# Mutating a minibinder against UPF0310 protein MIM_c26540

The target is the bacterial UPF0310 protein MIM_c26540.

Target sequence: MTKYWCGVVSKEHILRGVAGGFCQVCHGKRAPLARMAPGDGIVFYSPVTKFQSKDKCQKFTAIGTIVGDTPYQFEMTPDFIPFRRDVQYYDGVIDAPIHPMLNQLSFTAGITSWGYPFRRGHFEITRADFLLIAQAMLPDSWRDACAEIPVGTDC

Starting binder sequence: SVNEAELTPFQRDEYRLLALFLAVVREGDRDALAQLSPDQQARALYARENHPDASSMELYAILFGEQ

This is the structural model for those sequences.
């Protein structure tokens, strides 16, 4: 059964992942990546734009599909060998502000401190939540993106 | 050690930037500092002053914006 995921990362860091066709979450840990399977959907929420910036982003900034069978390591240095997983990112996306969706997303609806769920760093979301975010991020190409989203598409 | 012949152009850039960053933070390498962008230079000098014993993982996070 296809699963859908949300990762939490600064915009500048996820844009490097988009450029490289991969994701790295939770400081390069294997376990979050190993829970995902090929064909799973993933979206990234960025609370801030870059390192130590007070410049809030508060937008979904990347969206794609998990590819490849297992996590792999990339040796940055002998003492830092983070796990990564390849992602086929959707092209033509726009950043989607979270605020218009707060009462529609199941993991933020009815929560006064709506930022709290994102402290998990990487967590499973419903297909309905994923599709809502995807529709906001792909307004001109939603029909084509719907054809690529696996299983039971409601578009 | 890293086999540079097997790296994509993107991976080579990541490897090079982190190596330069570590050289500035840990060794005070002025030639490495000069090869970083102004934003990366500011991060390297910040880390050298405030996080002199930071791990490679922590320095990666400072350089590439992972919080």
């Amino acid at each position: 059964m296809t699963k859908y995921w949300c990762g939490v990362v600064s915009k500048e860091h996820i844009l490097r992942g988009v450029a490289g066709g991969f994701c790295q979450v939770c400081h390069g840990k294997r376990a979050p990546l190993a829970r995902m399977a090929p064909g799973d959907g993933i979206v990234f929420y960025s609370p801030v734009t870059k390192f130590q910036s007070k410049d809030k982003c508060q937008k979904f900034t990347a969206i794609g599909t998990i590819v490849g069978d297992t996590p792999y390591q990339f040796e940055m240095t002998p003492d830092f060998i983070p796990f990564r997983r390849d992602v086929q990112y959707y092209d033509g996306v726009i950043d989607a502000p979270i605020h218009p969706m707060l009462n529609q997303l199941s993991f933020t609806a009815g929560i006064t401190s709506w930022g709290y769920p994102f402290r998990r760093g990487h967590f499973e979301i419903t297909r309905a939540d994923f599709l809502l975010i995807a529709q906001a991020m792909l307004p001109d190409s939603w029909r084509d993106a719907c054809a690529e989203i696996p299983v039971g598409t409601d578009c | 050690s890293v086999n540079e012949a097997e790296l994509t152009p993107f991976q080579r850039d990541e490897y090079r930037l982190l190596a330069l960053f570590l050289a500035v933070v840990r060794e005070g390498d002025r030639d490495a500092l000069a090869q970083l962008s102004p934003d990366q230079q500011a991060r390297a000098l910040y880390a050298r002053e405030n996080h002199p014993d930071a791990s490679s993982m922590e320095l990666y996070a400072i350089l590439f914006g992972e919080q």

Every structure and every effect on binding described here comes from computation, not experiment.

## Mutant 1: Tyr46 to Phe

The binder's Tyr46, in helix 3, has no lasting contact with the target. Is changing it to Phe predicted to enhance binding?

Result: No, predicted binding is about the same, and the starting design remains the incumbent, the best so far. Phe46 only grazes the target's Gln52, so the lost hydroxyl seems to matter little in this pose.

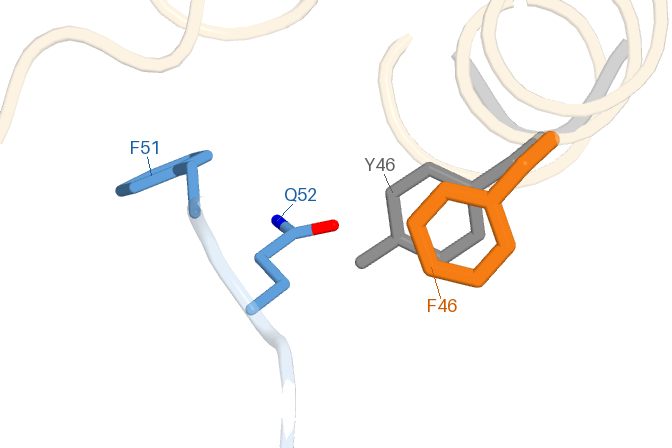
Tyr46 to Phe near the target's Phe51 and Gln52, with the old side chain gray, the new one orange and target residues blue. These views use one predicted model apiece and draw its polar contacts as dashes; the text counts only contacts that most of the models share.

## Mutant 2: Arg26 to Asp and Ile62 to Asn

The binder's Arg26, in helix 1, makes no steady contact, and Ile62, in helix 4, brushes the target's Phe51. How does this mutant fare against the incumbent?

Result: It is predicted to fare far worse, with no reliable pose. Such sparse contacts do not explain the loss, though reversing a charge or making a hydrophobic position polar might unsettle the binder's own fold.

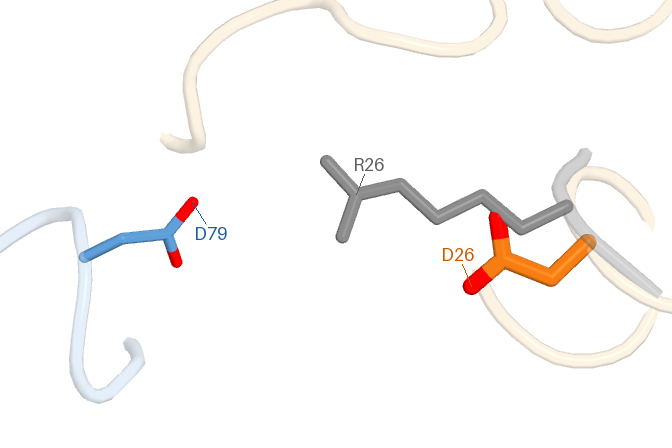
Arg26 to Asp, overlaid on the earlier pose, with the target's Asp79.

## Mutant 3: Tyr46 to His and Phe64 to Asp

The binder's Tyr46 stays clear of the target, while Phe64, in helix 4, rests against the target's Arg16. Is predicted binding increased, decreased or unchanged?

Result: Decreased. His46 finds no steady partner. Asp64 forms a salt bridge with the target's Arg16 and hydrogen bonds to it and His13, but the binder's Tyr60 loses its hold on that histidine. The new polar contacts may not repay the lost aromatic packing.

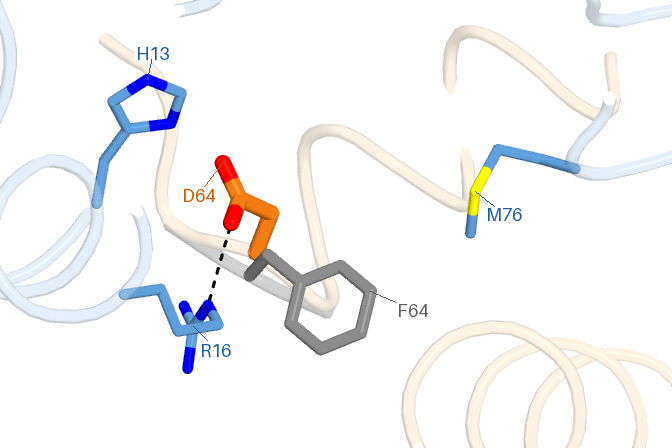
Phe64 to Asp with the target's His13, Arg16 and Met76.

## Mutant 4: Arg43 to Lys and Tyr60 to Lys

The binder's Arg43, in helix 3, forms a salt bridge with the target's Glu12 and leans on Phe51. Tyr60, in helix 4, packs against the target's His13, Gln24, Met76 and Phe80, hydrogen bonding to His13 and Gln24. Are the lysines expected to enhance binding?

Result: No, predicted binding falls sharply, and no dependable pose emerges. Lys43 keeps its charge, whereas Lys60 cannot mimic a broad ring, making it the likelier cause, though neither is tested alone.

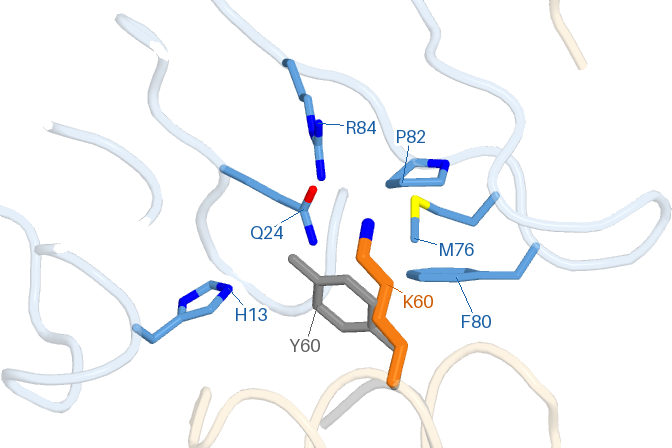
Tyr60 to Lys, overlaid on the earlier pose, with the target's His13, Gln24, Met76 and Phe80.

## Mutant 5: Leu7 to Gln and Phe64 to Ser

The binder's Leu7, in the loop before helix 1, lies against the target's Phe74, and Phe64 against the target's Arg16. How does this pair compare with the incumbent?

Result: It fares far worse in prediction, and its placement is uncertain. Both mutations swap hydrophobic side chains for polar ones, probably giving up useful packing.

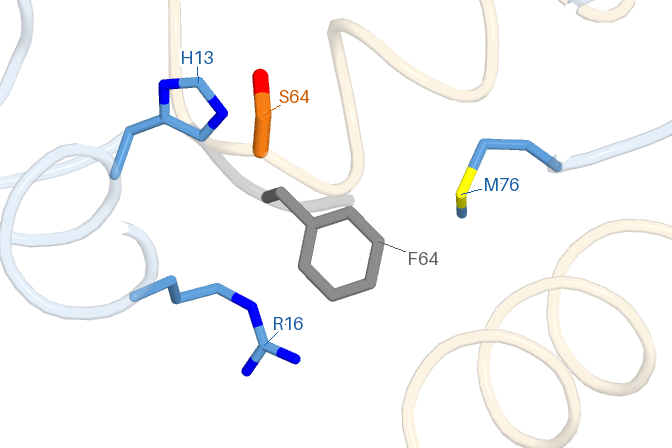
Phe64 to Ser, overlaid on the earlier pose, with the target's His13, Arg16 and Met76.

## Mutant 6: Phe64 to Trp and Glu66 to Leu

The binder's Phe64 meets the target's Arg16. Glu66, in the tail loop, touches the target's His13 and hydrogen bonds to the His27 backbone. Does predicted binding rise, fall or hold?

Result: It falls, and the pose is unreliable. Tryptophan may be too bulky here, and leucine's side chain cannot hydrogen bond, but their effects cannot be separated.

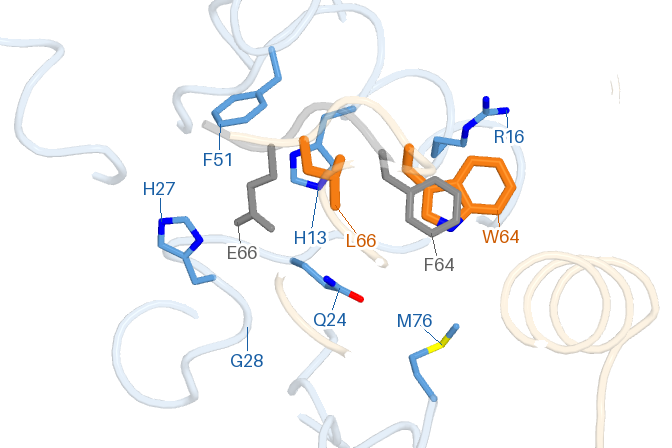
Phe64 to Trp and Glu66 to Leu with the target's His13, Arg16 and His27.

## Mutant 7: Met57 to Arg and Glu66 to Tyr

The binder's Met57, in helix 4, packs against the target's His27 and Phe80, while Glu66 reaches the target's His13 and His27. Are these mutations predicted to enhance binding?

Result: Yes, predicted binding improves, and both are carried forward. Arg57 keeps the contact with the target's Phe80. Tyr66 spreads over the target's His13, Arg16 and Phe22 and hydrogen bonds to Arg16. Elsewhere, the binder's Tyr15 engages the target's Phe74 and Glu75, while Ser56 and Tyr60 each lose a hydrogen bond. Wider ring packing may help, but neither mutation can claim the gain alone.

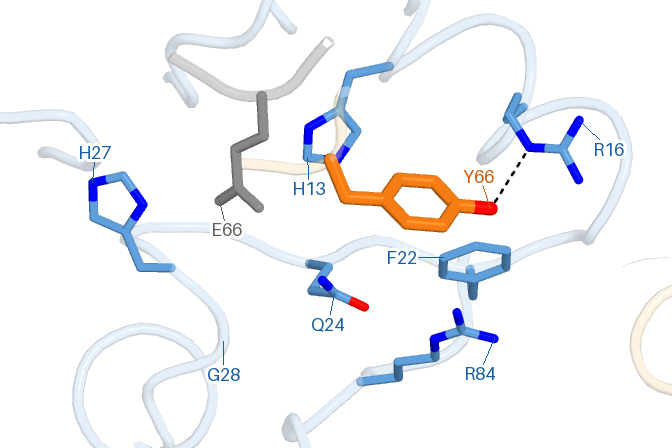
Glu66 to Tyr with the target's His13, Arg16, Phe22 and His27.

## Mutant 8: Phe10 to Trp and Tyr66 to Thr

The binder's Phe10, in helix 1, nestles against the target's Arg16, Ala19, Gly20 and Phe22. Tyr66 covers the target's His13, Arg16 and Phe22. How does this mutant fare against the incumbent?

Result: It is predicted to fare far worse. Trp10 keeps the same neighbors, but Thr66 reaches only the target's His13. The shrunken tail contact may contribute, as may a poorer fit of the larger ring at position 10.

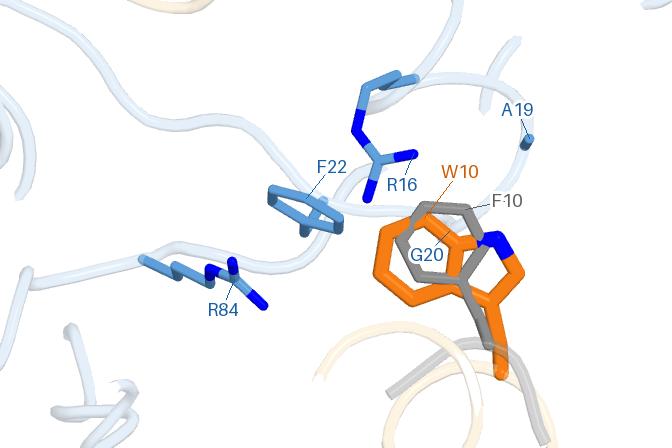
Phe10 to Trp with the target's Arg16, Ala19, Gly20 and Phe22.

## Mutant 9: Gln11 to Arg and Glu14 to Asp

In the binder's helix 1, Gln11 rests on the target's Phe74, and Glu14 touches the target's Met76 and pairs with Arg84. Is predicted binding increased, decreased or unchanged?

Result: Greatly decreased, with no trustworthy pose. Aspartate may be too short to preserve the salt bridge, and Arg11 adds positive charge near a surface already bearing arginines.

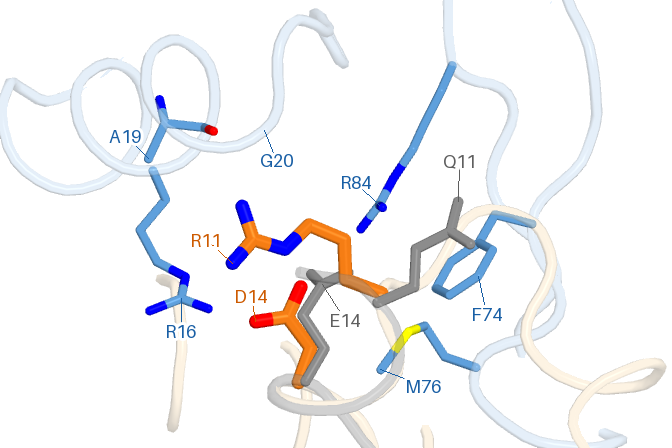
Gln11 to Arg and Glu14 to Asp, overlaid on the earlier pose, with the target's Phe74, Met76 and Arg84.

## Mutant 10: Arg30 to Pro and Tyr66 to Pro

The binder's Arg30, in helix 2, has no steady target partner. Tyr66 packs on the target's His13, Arg16 and Phe22. Are the prolines expected to enhance binding?

Result: Yes, predicted binding improves, and both join the incumbent. Pro30 stays off the interface. Pro66 lies against the target's Ser10 and Phe51, with its backbone hydrogen bonding to Ser10. The binder's Tyr46 now reaches that phenylalanine too, while Tyr15 lets go of the target's Phe74 and Glu75. Proline restricts the backbone and may steady the tail in this new position, although Pro30 could also contribute.

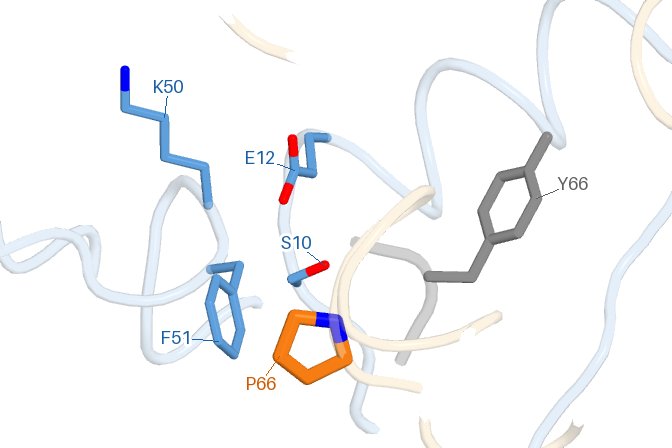
Tyr66 to Pro, with the old binder overlaid on the new pose, near the target's Ser10 and Phe51.

## Mutant 11: Ser56 to Ala

In the incumbent, Ser56 of helix 4 hydrogen bonds to the target's Asp79. How does alanine fare here?

Result: It fares far worse in prediction. Ala56 touches the target's Thr77 but has no hydroxyl to offer Asp79. The binder's Gln67 also loses hydrogen bonds to the target's Gln24 and His27, and Tyr60 its packing on Gln24. This lone mutation suggests that the hydroxyl helps position helix 4 and the tail.

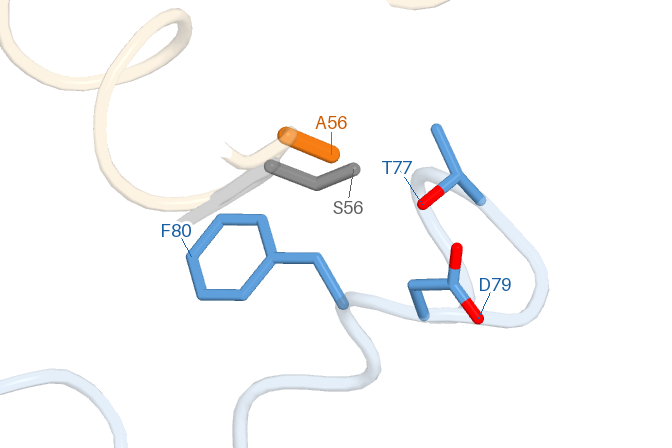
Ser56 to Ala with the target's Thr77, Asp79 and Phe80.

## Mutant 12: Phe10 to Trp and Tyr46 to Thr

The binder's Phe10 sits against the target's Arg16, Ala19, Gly20 and Phe22. Tyr46 now packs on the target's Phe51 and Gln52 and hydrogen bonds to the latter. Does predicted binding rise, fall or hold?

Result: It falls steeply. Trp10 misses the target's Phe22, and Thr46 makes no lasting contact. Either loss could matter, since position 46, idle at the start, has become part of the interface.

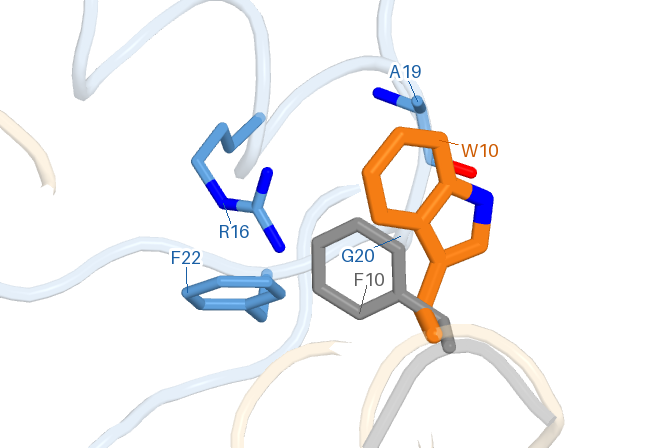
Phe10 to Trp with the target's Arg16, Ala19, Gly20 and Phe22.

## Mutant 13: Leu7 to Tyr

The binder's Leu7 lies against the target's Phe74. Is tyrosine predicted to enhance binding?

Result: Yes, predicted binding improves, and Tyr7 is carried forward. It keeps the contact with the target's Phe74 and adds a hydrogen bond to the Glu75 backbone, while the binder's Glu14 also meets Phe74. A ring tipped with a hydroxyl seems to suit a loop offering both an aromatic face and exposed backbone.

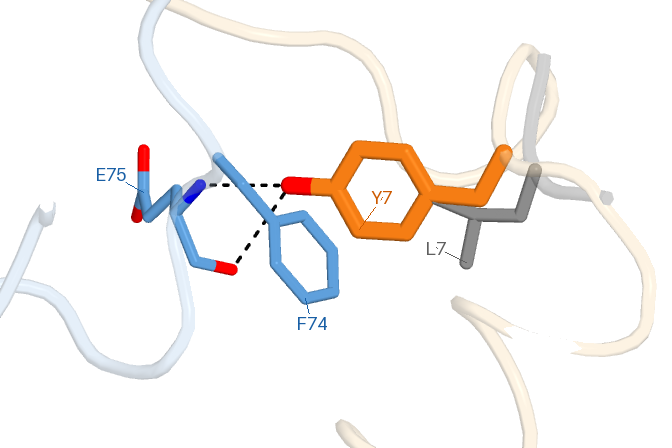
Leu7 to Tyr with the target's Phe74 and Glu75.

## Mutant 14: Arg43 to Tyr and Tyr46 to Arg

The binder's Arg43 pairs with the target's Glu12, and Tyr46 engages the target's Phe51 and Gln52. How does the swap fare against the incumbent?

Result: It is predicted to fare far worse, without a credible pose. Helix 3 keeps the same chemical groups, but the charge and the ring are probably each displaced from their partners.

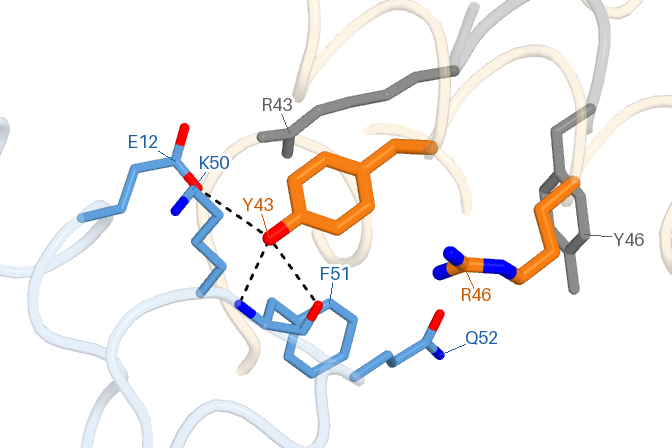
Arg43 to Tyr and Tyr46 to Arg with the target's Glu12, Phe51 and Gln52.

## Mutant 15: Phe10 to Leu

The binder's Phe10 covers the target's Arg16, Ala19, Gly20 and Phe22. With leucine, is predicted binding increased, decreased or unchanged?

Result: Greatly decreased, and the binder cannot be placed reliably. As this is the only mutation, hydrophobicity alone appears insufficient. The shallow surface by the target's Ala19 and Gly20 probably needs a flat ring of suitable size.

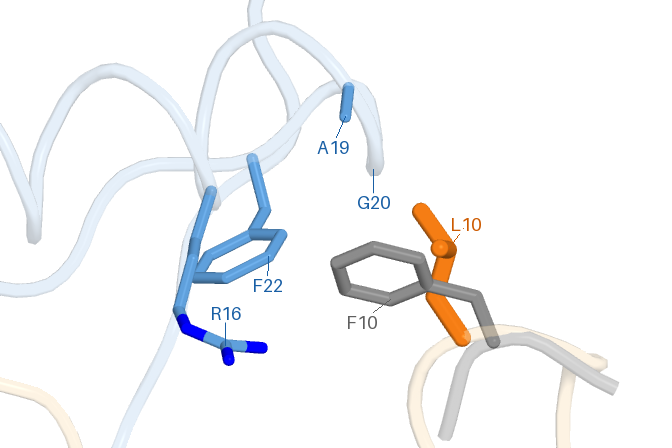
Phe10 to Leu, overlaid on the earlier pose, with the target's Arg16, Ala19, Gly20 and Phe22.

## Mutant 16: Phe10 to Tyr and Gln11 to Met

The binder's Phe10 occupies that same patch, and Gln11 rests on the target's Phe74. Are these mutations expected to enhance binding?

Result: No, predicted binding drops sharply, leaving the pose in doubt. The added hydroxyl may not fit a snug site, consistent with the other replacements of Phe10, but Met11 could share the blame.

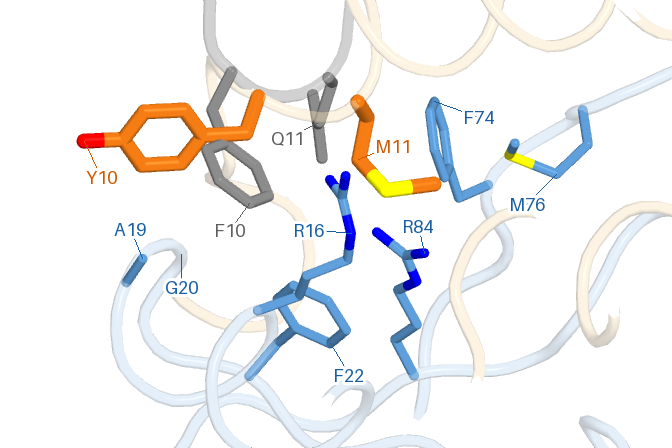
Phe10 to Tyr and Gln11 to Met, overlaid on the earlier pose, with the target's Arg16, Phe22 and Phe74.

## Mutant 17: Val2 to Glu and Ser56 to Val

The binder's Val2, in the opening loop, touches the target's Glu75, and Ser56 hydrogen bonds to the target's Asp79. How does this mutant compare with the incumbent?

Result: It fares far worse in prediction, with no settled pose. Glu2 may be repelled by the target's Glu75, and valine, like alanine, lacks a hydroxyl for Asp79.

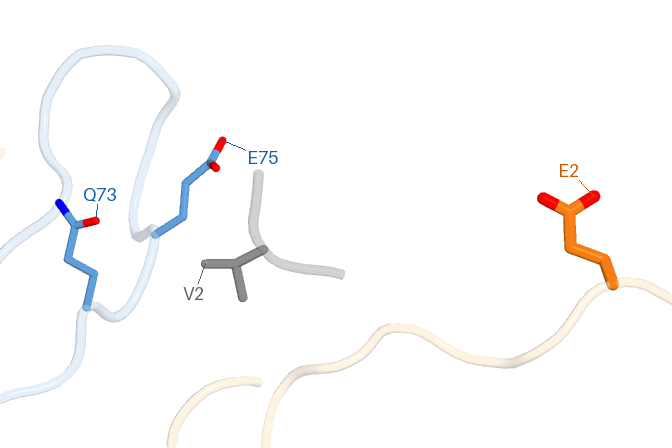
Val2 to Glu, overlaid on the earlier pose, with the target's Gln73 and Glu75.

## Mutant 18: Tyr7 to Leu and Tyr15 to Arg

The binder's Tyr7 packs on the target's Phe74 and hydrogen bonds to the Glu75 backbone. Tyr15, in helix 1, touches the target's Met76. Does predicted binding rise, fall or hold?

Result: It rises, and both mutations are kept. Leu7 only skims the target's Phe74, but Arg15 lies against that ring and hydrogen bonds to the backbone of Glu75 and Met76. Since tyrosine previously beat leucine at position 7, the likely driver is Arg15, whose guanidinium group suits backbone carbonyls.

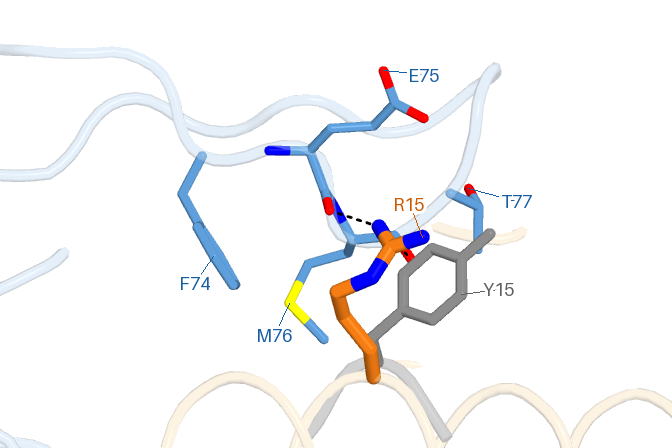
Tyr15 to Arg with the target's Phe74, Glu75, Met76 and Thr77.

## Mutant 19: Glu14 to Leu and Ala61 to Glu

The binder's Glu14 touches the target's Met76 and forms a salt bridge with Arg84. Ala61, in helix 4, grazes the target's Phe51. Are these mutations predicted to enhance binding?

Result: No, predicted binding is much reduced, and no reliable pose is found. Leucine cannot form the salt bridge, and Glu61 may crowd a place suited to a small side chain.

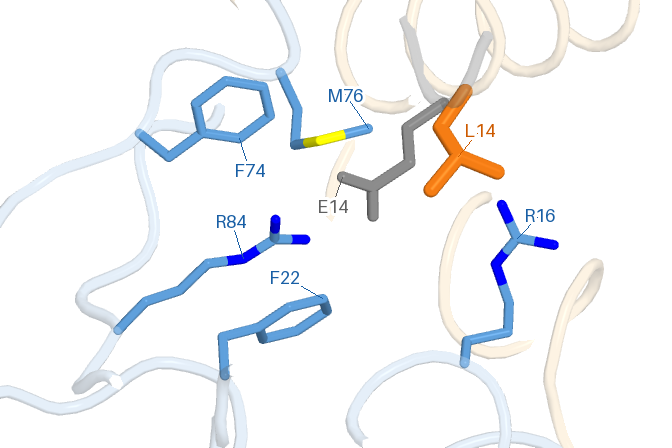
Glu14 to Leu, overlaid on the earlier pose, with the target's Met76 and Arg84.

## The overall best design

Mutant 18 is the best, with a confidently modelled interface and far better predicted binding than the start. It retains Tyr15 to Arg, Arg30 to Pro, Met57 to Arg and Glu66 to Pro.

Final binder sequence: SVNEAELTPFQRDERRLLALFLAVVREGDPDALAQLSPDQQARALYARENHPDASSRELYAILFGPQ

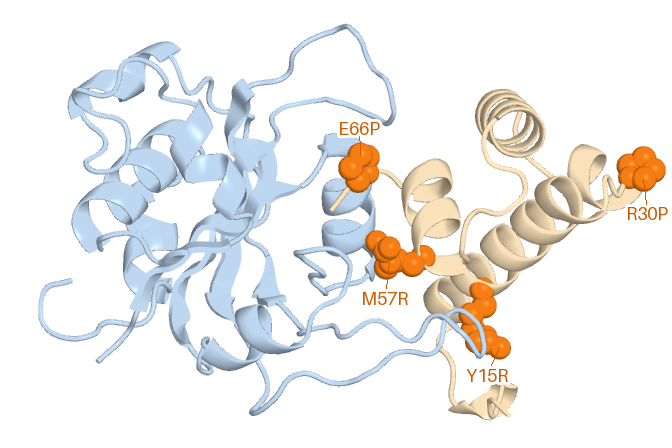
The final complex, with the target pale blue, the binder pale orange and side chains that differ from the start as orange spheres.

## What this target wants from a binder

The clearest evidence comes from single mutations. The predictions favor phenylalanine at binder position 10, against the target's Arg16, Ala19, Gly20 and Phe22, and serine at 56, hydrogen bonding to the target's Asp79. They also reward a side chain that rests on the target's Phe74 while bonding to the adjacent backbone, as Tyr7 or Arg15 does.

Paired mutations give less certain support to the rest. The predictions favor Glu14 opposite the target's Arg84, and Arg43 opposite the target's Glu12. They favor rings on the binder, with Tyr60 against the target's His13, Gln24, Met76 and Phe80, Phe64 against Arg16, and Tyr46 against Phe51 and Gln52. Proline suits position 66, beside the target's Ser10, while neighboring Gln67 bonds to the target's His27.

The predictions argue against replacing Phe10, even with another aromatic residue, removing the Ser56 hydroxyl, shortening or neutralizing Glu14, putting acid beside the target's Glu75, and trading packed rings for small or charged side chains.